# Minibinder mutations against an RsbRD N-terminal domain-containing protein

The target is the bacterial RsbT co-antagonist protein RsbRD N-terminal domain-containing protein.

Target sequence: MAAKKSASAAIPPKERERFEECVAGIRSFLELWTQFYWAFRHAFLGEPVTSQSEYQFLQMKSEVARRHQFLFEQLGDLYINGGLLTDLLRMIVNLEKVSKTQKDNYHKIEKFWHMVFLNLQDTLISIQFRLDQEDKQ

Starting binder: NKYRFYREFLKFAKSFSNSDDDSEPEFKELKKKAKELFEEHGDDGAEELEEAFEEFEKDNGDDYGDRLDFFTFIAQLFMRRR

Every structure and outcome here is computed, so designs are judged by a predicted interface score and not by measured affinity.

## Design 1: lysine in place of Arg7, valine in place of Ser17

Both mutations lie in the binder's helix 1. The starting design has no reliable placement on the target, so Arg7 and Ser17 have no assignable contacts.

The design is superior by the score and becomes the reference, the base for further mutations and comparisons. Lys7 forms a salt bridge with target Asp122 and a hydrogen bond with Ser126, while Val17 rests against target Lys111, His114 and Met115. A charge pair and a nonpolar contact plausibly anchor the helix, though their contributions cannot be separated.

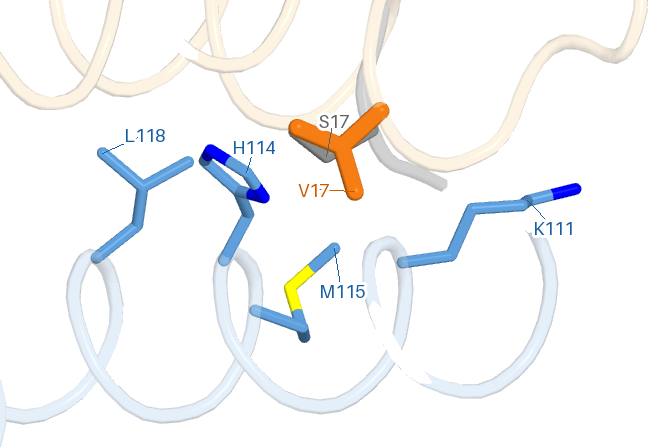
Valine (orange) in place of Ser17 (gray), with target Lys111, His114, Met115 and Leu118 (blue). Throughout, dashed lines are the polar contacts of just the one model drawn; only those that persist from model to model count as bonds in the text.

## Design 2: tryptophan in place of Tyr3, glutamate in place of Lys14

In helix 1, Tyr3 lies against target Ile125, Gln128 and Phe129 and hydrogen-bonds to Asp132. Binder Lys14 touches target Met115, Leu118 and Asn119 and pairs with Asp122.

By the score this design is far inferior, and it is dropped. The binder can no longer be placed with confidence. Glutamate probably repels target Asp122, and tryptophan lacks the tyrosine hydroxyl, so either could be responsible.

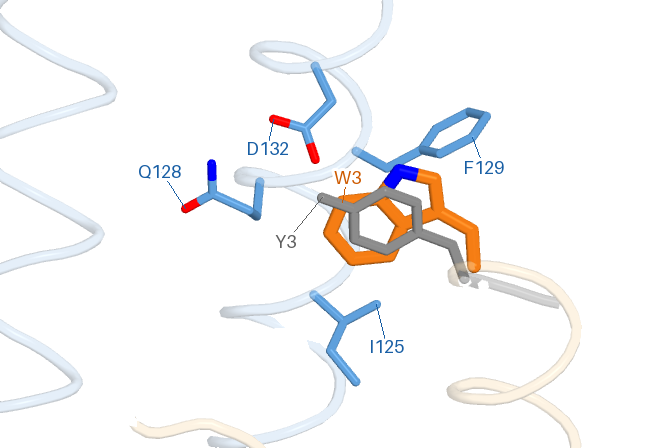
Tryptophan in place of Tyr3, with target Ile125, Gln128, Phe129 and Asp132.

## Design 3: serine in place of Thr72

Thr72, in the binder's helix 4, touches target Trp113 and hydrogen-bonds to His114.

The score is essentially unchanged, and the reference keeps threonine. Serine preserves the hydrogen bond and contacts target Phe117 instead of Trp113. The hydroxyl common to both residues appears sufficient here.

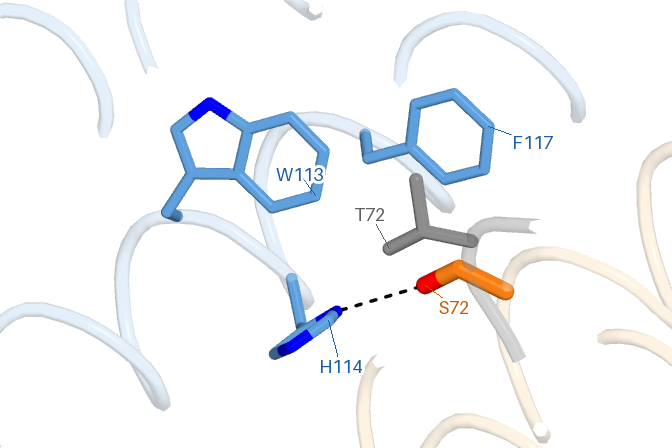
Serine in place of Thr72, with target Trp113, His114 and Phe117.

## Design 4: glutamine in place of Asp20

Asp20 sits in the loop after helix 1 and forms a salt bridge with target Lys111.

This design scores level with the reference and is not kept. Glutamine only grazes Lys111, while helix 4 gains some contacts and loses others. The salt bridge may be worth little, or those shifts may offset its loss.

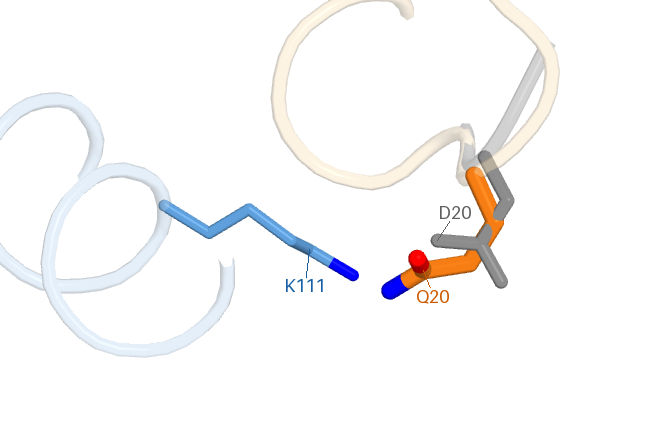
Glutamine in place of Asp20, with target Lys111.

## Design 5: valine in place of Phe71

Phe71 belongs to helix 4 and has no consistent contact with the target.

Valine proves superior by the score and enters the reference. It merely brushes target Leu118, but binder Leu68 now meets target Glu110, and binder Asp69 hydrogen-bonds to target His114. Binder Ala75 and Met79 lose target Phe117 and Leu30, respectively. The benefit is probably indirect, with a smaller side chain letting helix 4 settle differently.

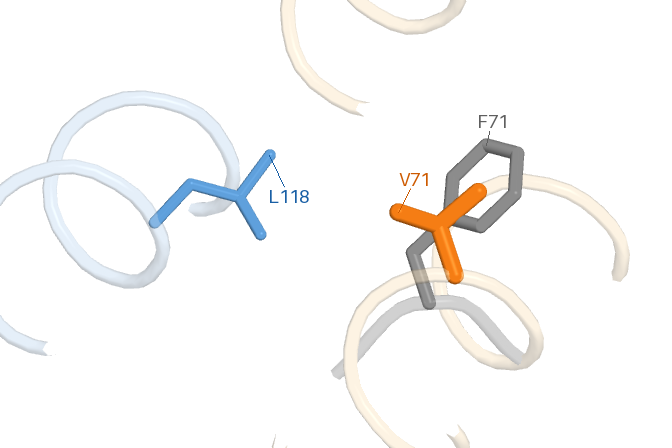
Valine in place of Phe71, with target Leu118.

## Design 6: serine in place of Thr72, alongside Val71

With valine as its neighbor, binder Thr72 lies against target His114 and Phe117.

The serine design is superior by the score and is carried forward. Ser72 keeps the Phe117 contact and adds a hydrogen bond to His114, while binder Asp69 loses its backbone bond to that histidine. The same mutation is neutral beside Phe71, which suggests that its value depends on how helix 4 is seated.

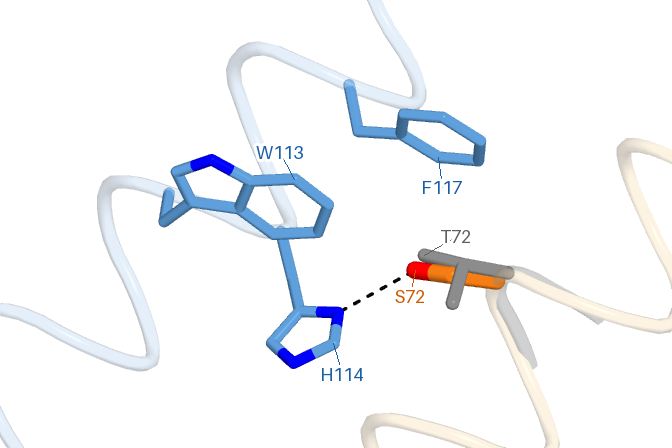
Serine in place of Thr72, with target Trp113, His114 and Phe117.

## Design 7: tyrosine in place of Lys14

Binder Lys14 runs along target Met115 and Leu118, hydrogen-bonds to Asn119 and forms a salt bridge with Asp122.

The result is inferior by the score, so lysine stays. Tyrosine hydrogen-bonds to Asn119, Asp122 and the target backbone, but gives up the salt bridge and Met115. Binder Leu10 also loses target Gln121. Neutral hydrogen bonds seem a poor substitute for a positive charge near Asp122.

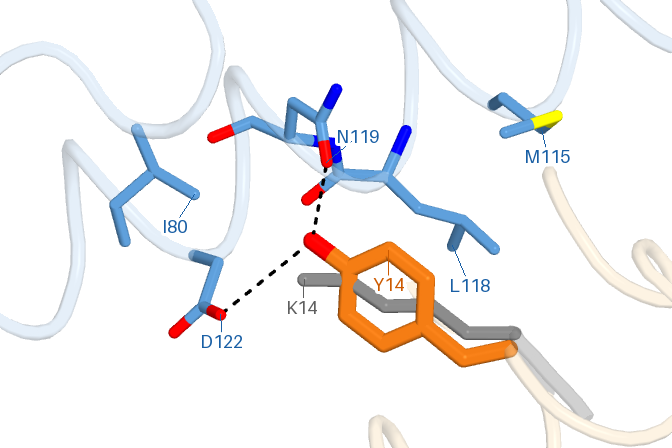
Tyrosine in place of Lys14, with target Met115, Leu118, Asn119 and Asp122.

## Design 8: asparagine in place of Lys14, aspartate in place of Asn18

Lys14 spans the target surface from Met115 to Asp122. Asn18, a turn further along helix 1, also touches Met115.

The pair is inferior by the score and is discarded. Asn14 retains only target Leu118, Asp18 hardly reaches Met115, and binder Tyr64 leaves target Lys111. Losing lysine's reach and charge is a likely cause, although aspartate may contribute.

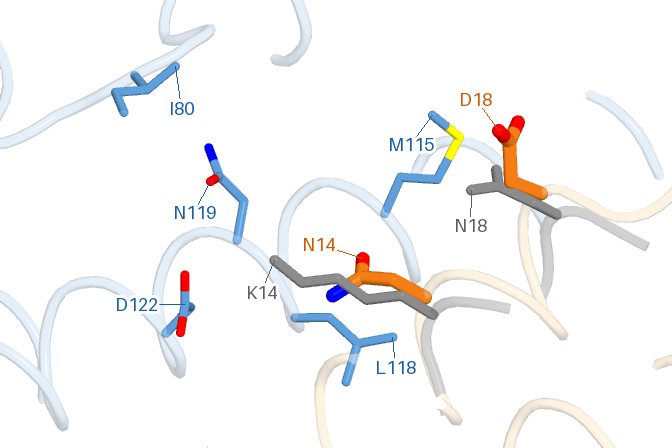
Asparagine in place of Lys14 and aspartate in place of Asn18, with target Met115, Leu118, Asn119 and Asp122.

## Design 9: tyrosine in place of Leu68

Leu68, in helix 4, sits against target Glu110 and His114 and makes a backbone hydrogen bond to the histidine.

By the score, tyrosine is inferior, and the reference stands. The new residue holds His114 but trades Glu110 for target His107. Binder Asp66 and Asp69 lose their salt bridges with target Arg41, suggesting that the bulky ring displaces this end of the helix.

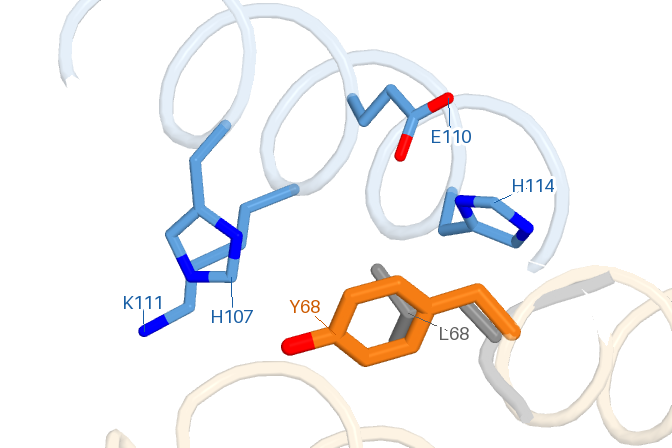
Tyrosine in place of Leu68, with target His107, Glu110, Lys111 and His114.

## Design 10: glutamine in place of Val17

Val17, late in helix 1, nestles among target Lys111, His114 and Met115.

This mutation leaves the design far inferior by the score and is rejected. Glutamine touches target His114 and Leu118 but not Lys111 or Met115, and binder Lys7, Tyr64 and Asp66 also lose contacts. The site appears to need a compact nonpolar side chain, since a partly buried amide gives up favorable bonds to water.

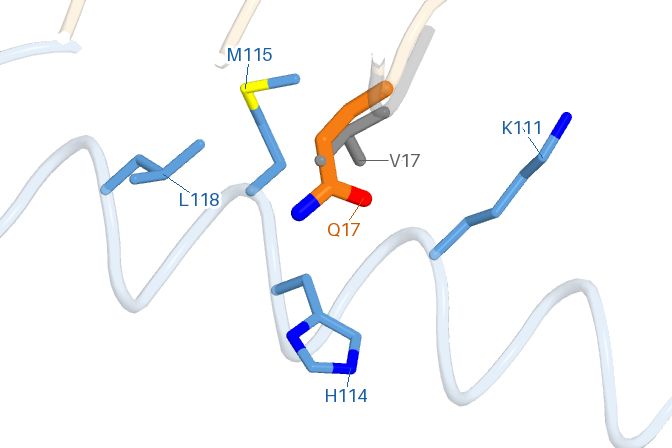
Glutamine in place of Val17, with target Lys111, His114, Met115 and Leu118.

## Design 11: phenylalanine in place of Lys7, valine in place of Lys14, leucine in place of Met79

Both binder lysines form salt bridges with target Asp122. Met79, in helix 4, contacts target Gln121, Leu124 and Ile125.

The combination is far inferior by the score, and none of it is kept. No dependable binding position emerges. Removing the positive charges around Asp122 is a plausible cause, but the effect of Leu79 is not isolated.

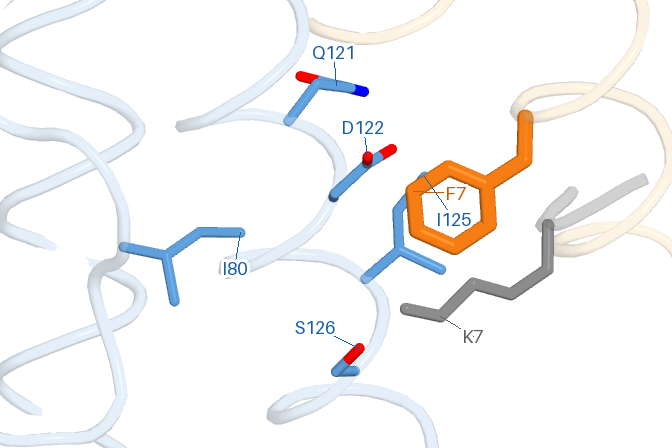
Phenylalanine in place of Lys7, with target Gln121, Asp122, Ile125 and Ser126.

## Design 12: leucine in place of Asp66

Asp66, early in helix 4, makes a salt bridge with target Arg41.

The score hardly moves, and aspartate remains. Leucine makes only glancing contact with Arg41. This bridge seems dispensable, perhaps because binder Asp69 also pairs with that arginine.

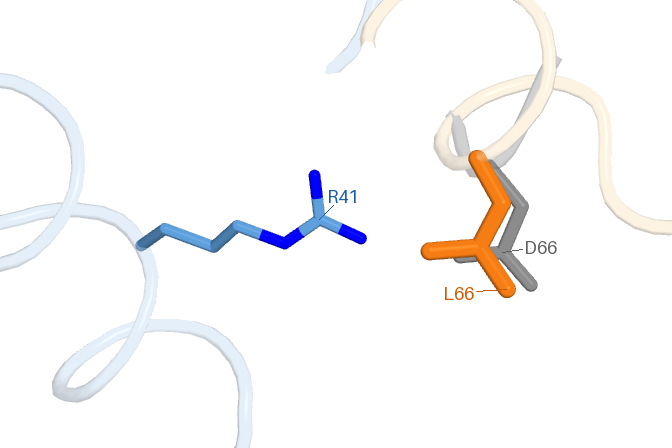
Leucine in place of Asp66, with target Arg41.

## Design 13: tryptophan in place of Lys7, tyrosine in place of Lys14, histidine in place of Ala75

Binder Lys7 and Lys14 share target Asp122, while Ala75 in helix 4 lightly touches target Leu118 and Gln121.

Far inferior by the score, this design is set aside. Its placement on the target is uncertain. Tyr14 alone costs less in design 7, so losing the other lysine, crowding at position 75, or both probably add to the damage.

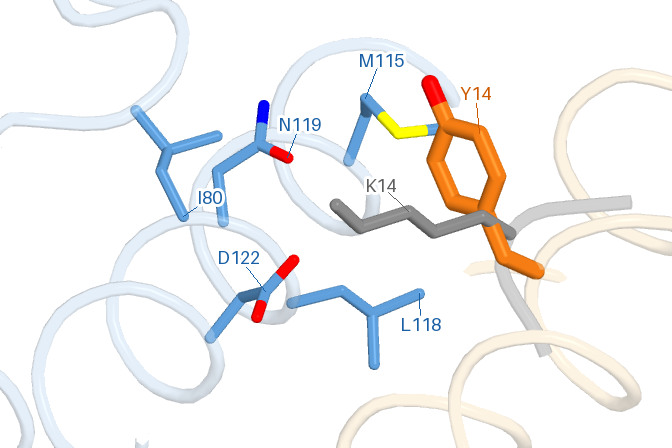
Tyrosine in place of Lys14, overlaid on the reference pose, with target Met115, Leu118, Asn119 and Asp122.

## Design 14: valine in place of Leu10, methionine in place of Ala13, aspartate in place of Ser19

In helix 1, Leu10 contacts target Gln121, Asp122 and Ile125, and Ala13 meets target Leu118. The binder's loop residue Ser19 makes a backbone hydrogen bond to target Lys111.

The design is inferior by the score and is not adopted. Val10 reaches only Asp122, Met13 stays on Leu118, and Asp19 has no lasting contact. Binder Tyr3 also loses Ile125, so thinner packing around that isoleucine may matter, though no single mutation can be blamed.

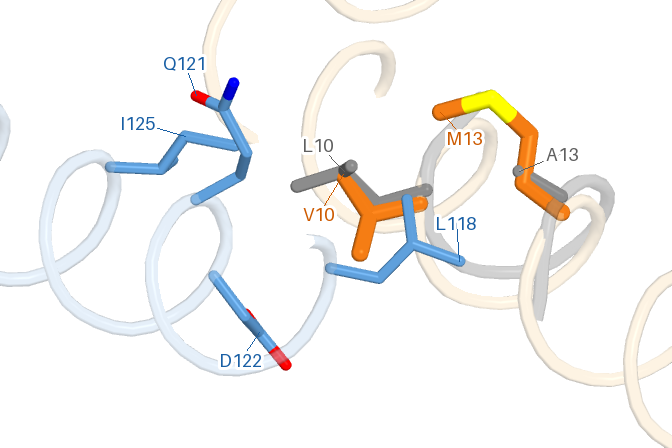
Valine in place of Leu10 and methionine in place of Ala13, with target Leu118, Gln121, Asp122 and Ile125.

## Design 15: leucine in place of Asn1, glutamate in place of Ala13

Asn1, at the binder's tip, skims target Phe129. Binder Ala13 rests on target Leu118.

The score marks this design as far inferior, and the reference is retained. Leu1 finds no stable partner, and Glu13 still meets Leu118. The binder shifts, losing salt bridges to target Lys111 and Arg41 and bringing its Glu24 near the like-charged target Glu110. A carboxylate against nonpolar Leu118 is a likely problem, though it is not tested alone.

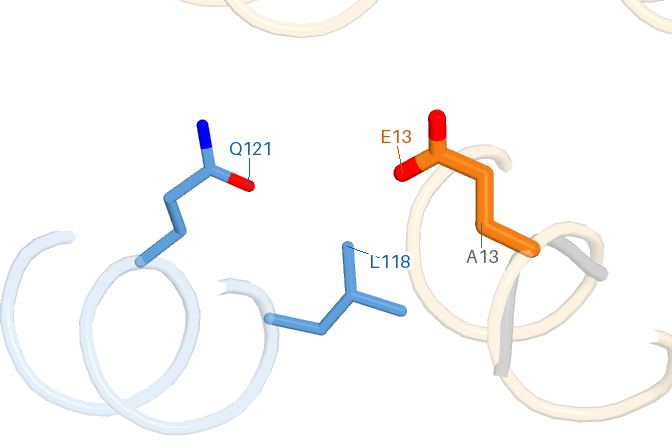
Glutamate in place of Ala13, with target Leu118 and Gln121.

## Design 16: asparagine in place of Leu68

Binder Leu68 lies across target Glu110 and His114.

Asparagine is inferior by the score, so leucine stays. Asn68 keeps the His114 contacts but misses Glu110, and binder Ser19 and Tyr64 lose target Lys111. Since tyrosine also forfeits Glu110, a medium-sized aliphatic side chain seems to fit best.

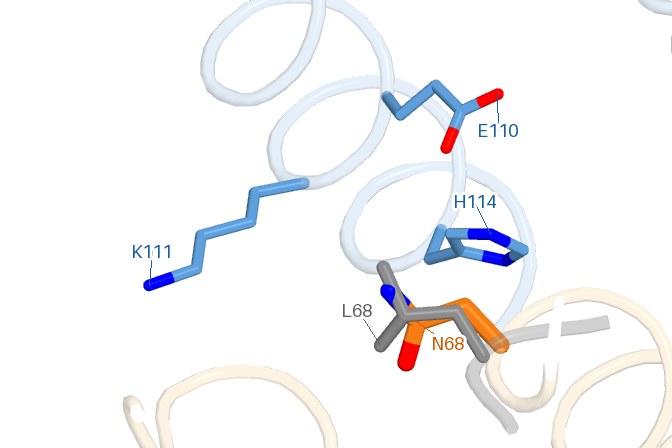
Asparagine in place of Leu68, with target Glu110, Lys111 and His114.

## Design 17: alanine in place of Ser19, tyrosine in place of Gln76

Binder Ser19 has a backbone hydrogen bond to target Lys111, and Gln76 in helix 4 touches target Phe117.

The design is comparable by the score and is not carried forward. Ala19 keeps the backbone bond. Tyr76 holds Phe117, reaches target Leu30 and adds a backbone hydrogen bond with Gln121, while binder Asp20 loses its salt bridge. The added contacts bring no evident net gain.

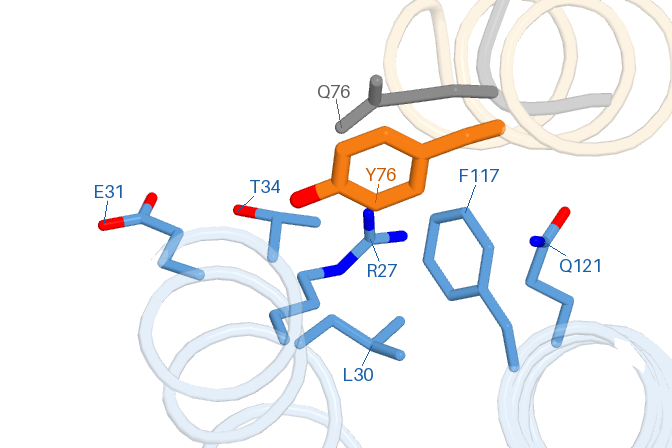
Tyrosine in place of Gln76, with target Leu30, Phe117 and Gln121.

## Design 18: isoleucine in place of Leu10, arginine in place of Asn18, serine in place of Arg82

Binder Leu10 touches target Gln121, Asp122 and Ile125, and binder Asn18 touches target Met115. The binder's terminal Arg82 sits near the like-charged target Arg27.

The score is about the same, leaving the reference unchanged. Ile10 contacts only Asp122, Arg18 stays on Met115, and Ser82 makes no persistent contact. Reduced repulsion may balance reduced packing, or each change may matter little.

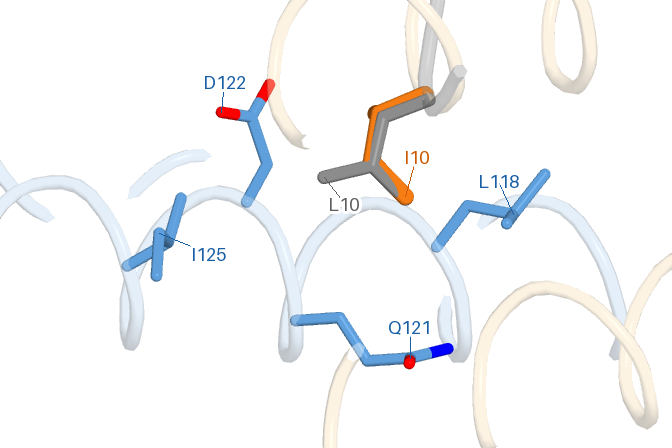
Isoleucine in place of Leu10, with target Leu118, Gln121, Asp122 and Ile125.

## Design 19: aspartate in place of Ser15, alanine in place of Asn18, serine in place of Gly65

In helix 1, Ser15 has no regular target partner and Asn18 contacts target Met115. Gly65, in helix 4, just reaches target Arg41 and Glu110.

This design is superior by the score and becomes the reference. Ser65 hydrogen-bonds to Glu110, Ala18 brushes target Lys111 and Met115, and Asp15 remains without a partner. The new bond and alanine's preference for helices could both help, but the credit cannot be divided.

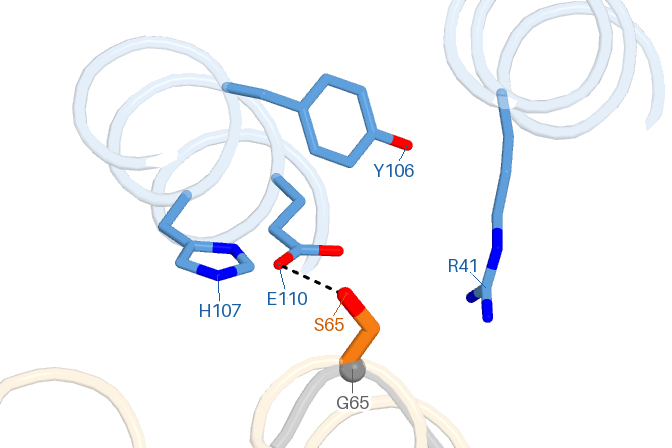
Serine in place of Gly65, with target Arg41, Tyr106, His107 and Glu110.

## The final design and what the predictions favor

Design 19 is the best overall, far superior to the start by the score and with a confidently predicted interface. It carries the new residues Lys7, Asp15, Val17, Ala18, Ser65, Val71 and Ser72.

Final binder: NKYRFYKEFLKFAKDFVASDDDSEPEFKELKKKAKELFEEHGDDGAEELEEAFEEFEKDNGDDYSDRLDFVSFIAQLFMRRR

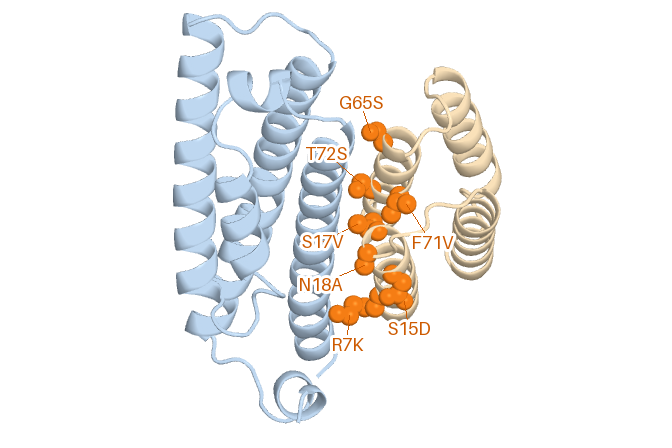
The final complex, with the target in pale blue, the binder in pale orange and side chains that differ from the start as orange spheres.

The predictions favor a binder that lays helices 1 and 4 along the target's helical stretch from His107 to Asp132. On helix 1, they favor long, positive side chains at positions 7 and 14, both paired with target Asp122. Nonpolar residues complete that face: Leu10 on target Ile125, a small Ala13 on target Leu118, and a compact Val17 against target His114 and Met115. Binder Tyr3 adds aromatic packing on target Phe129 and a hydrogen bond to Asp132.

On helix 4, the modelled preference is for leucine at 68, valine over phenylalanine at 71 and, with that valine, serine at 72 to hydrogen-bond to target His114. Binder Ser65 bonds to target Glu110, acidic Asp69 engages target Tyr37 and Arg41, and Met79 covers target Leu124 and Ile125. The salt bridges from binder Asp20 and Asp66 each appear replaceable.

The predictions disfavor removing the lysines around target Asp122, putting glutamine at binder position 17, or putting tyrosine or asparagine at 68. Less certainly, they also argue against a negative charge at position 13, facing target Leu118.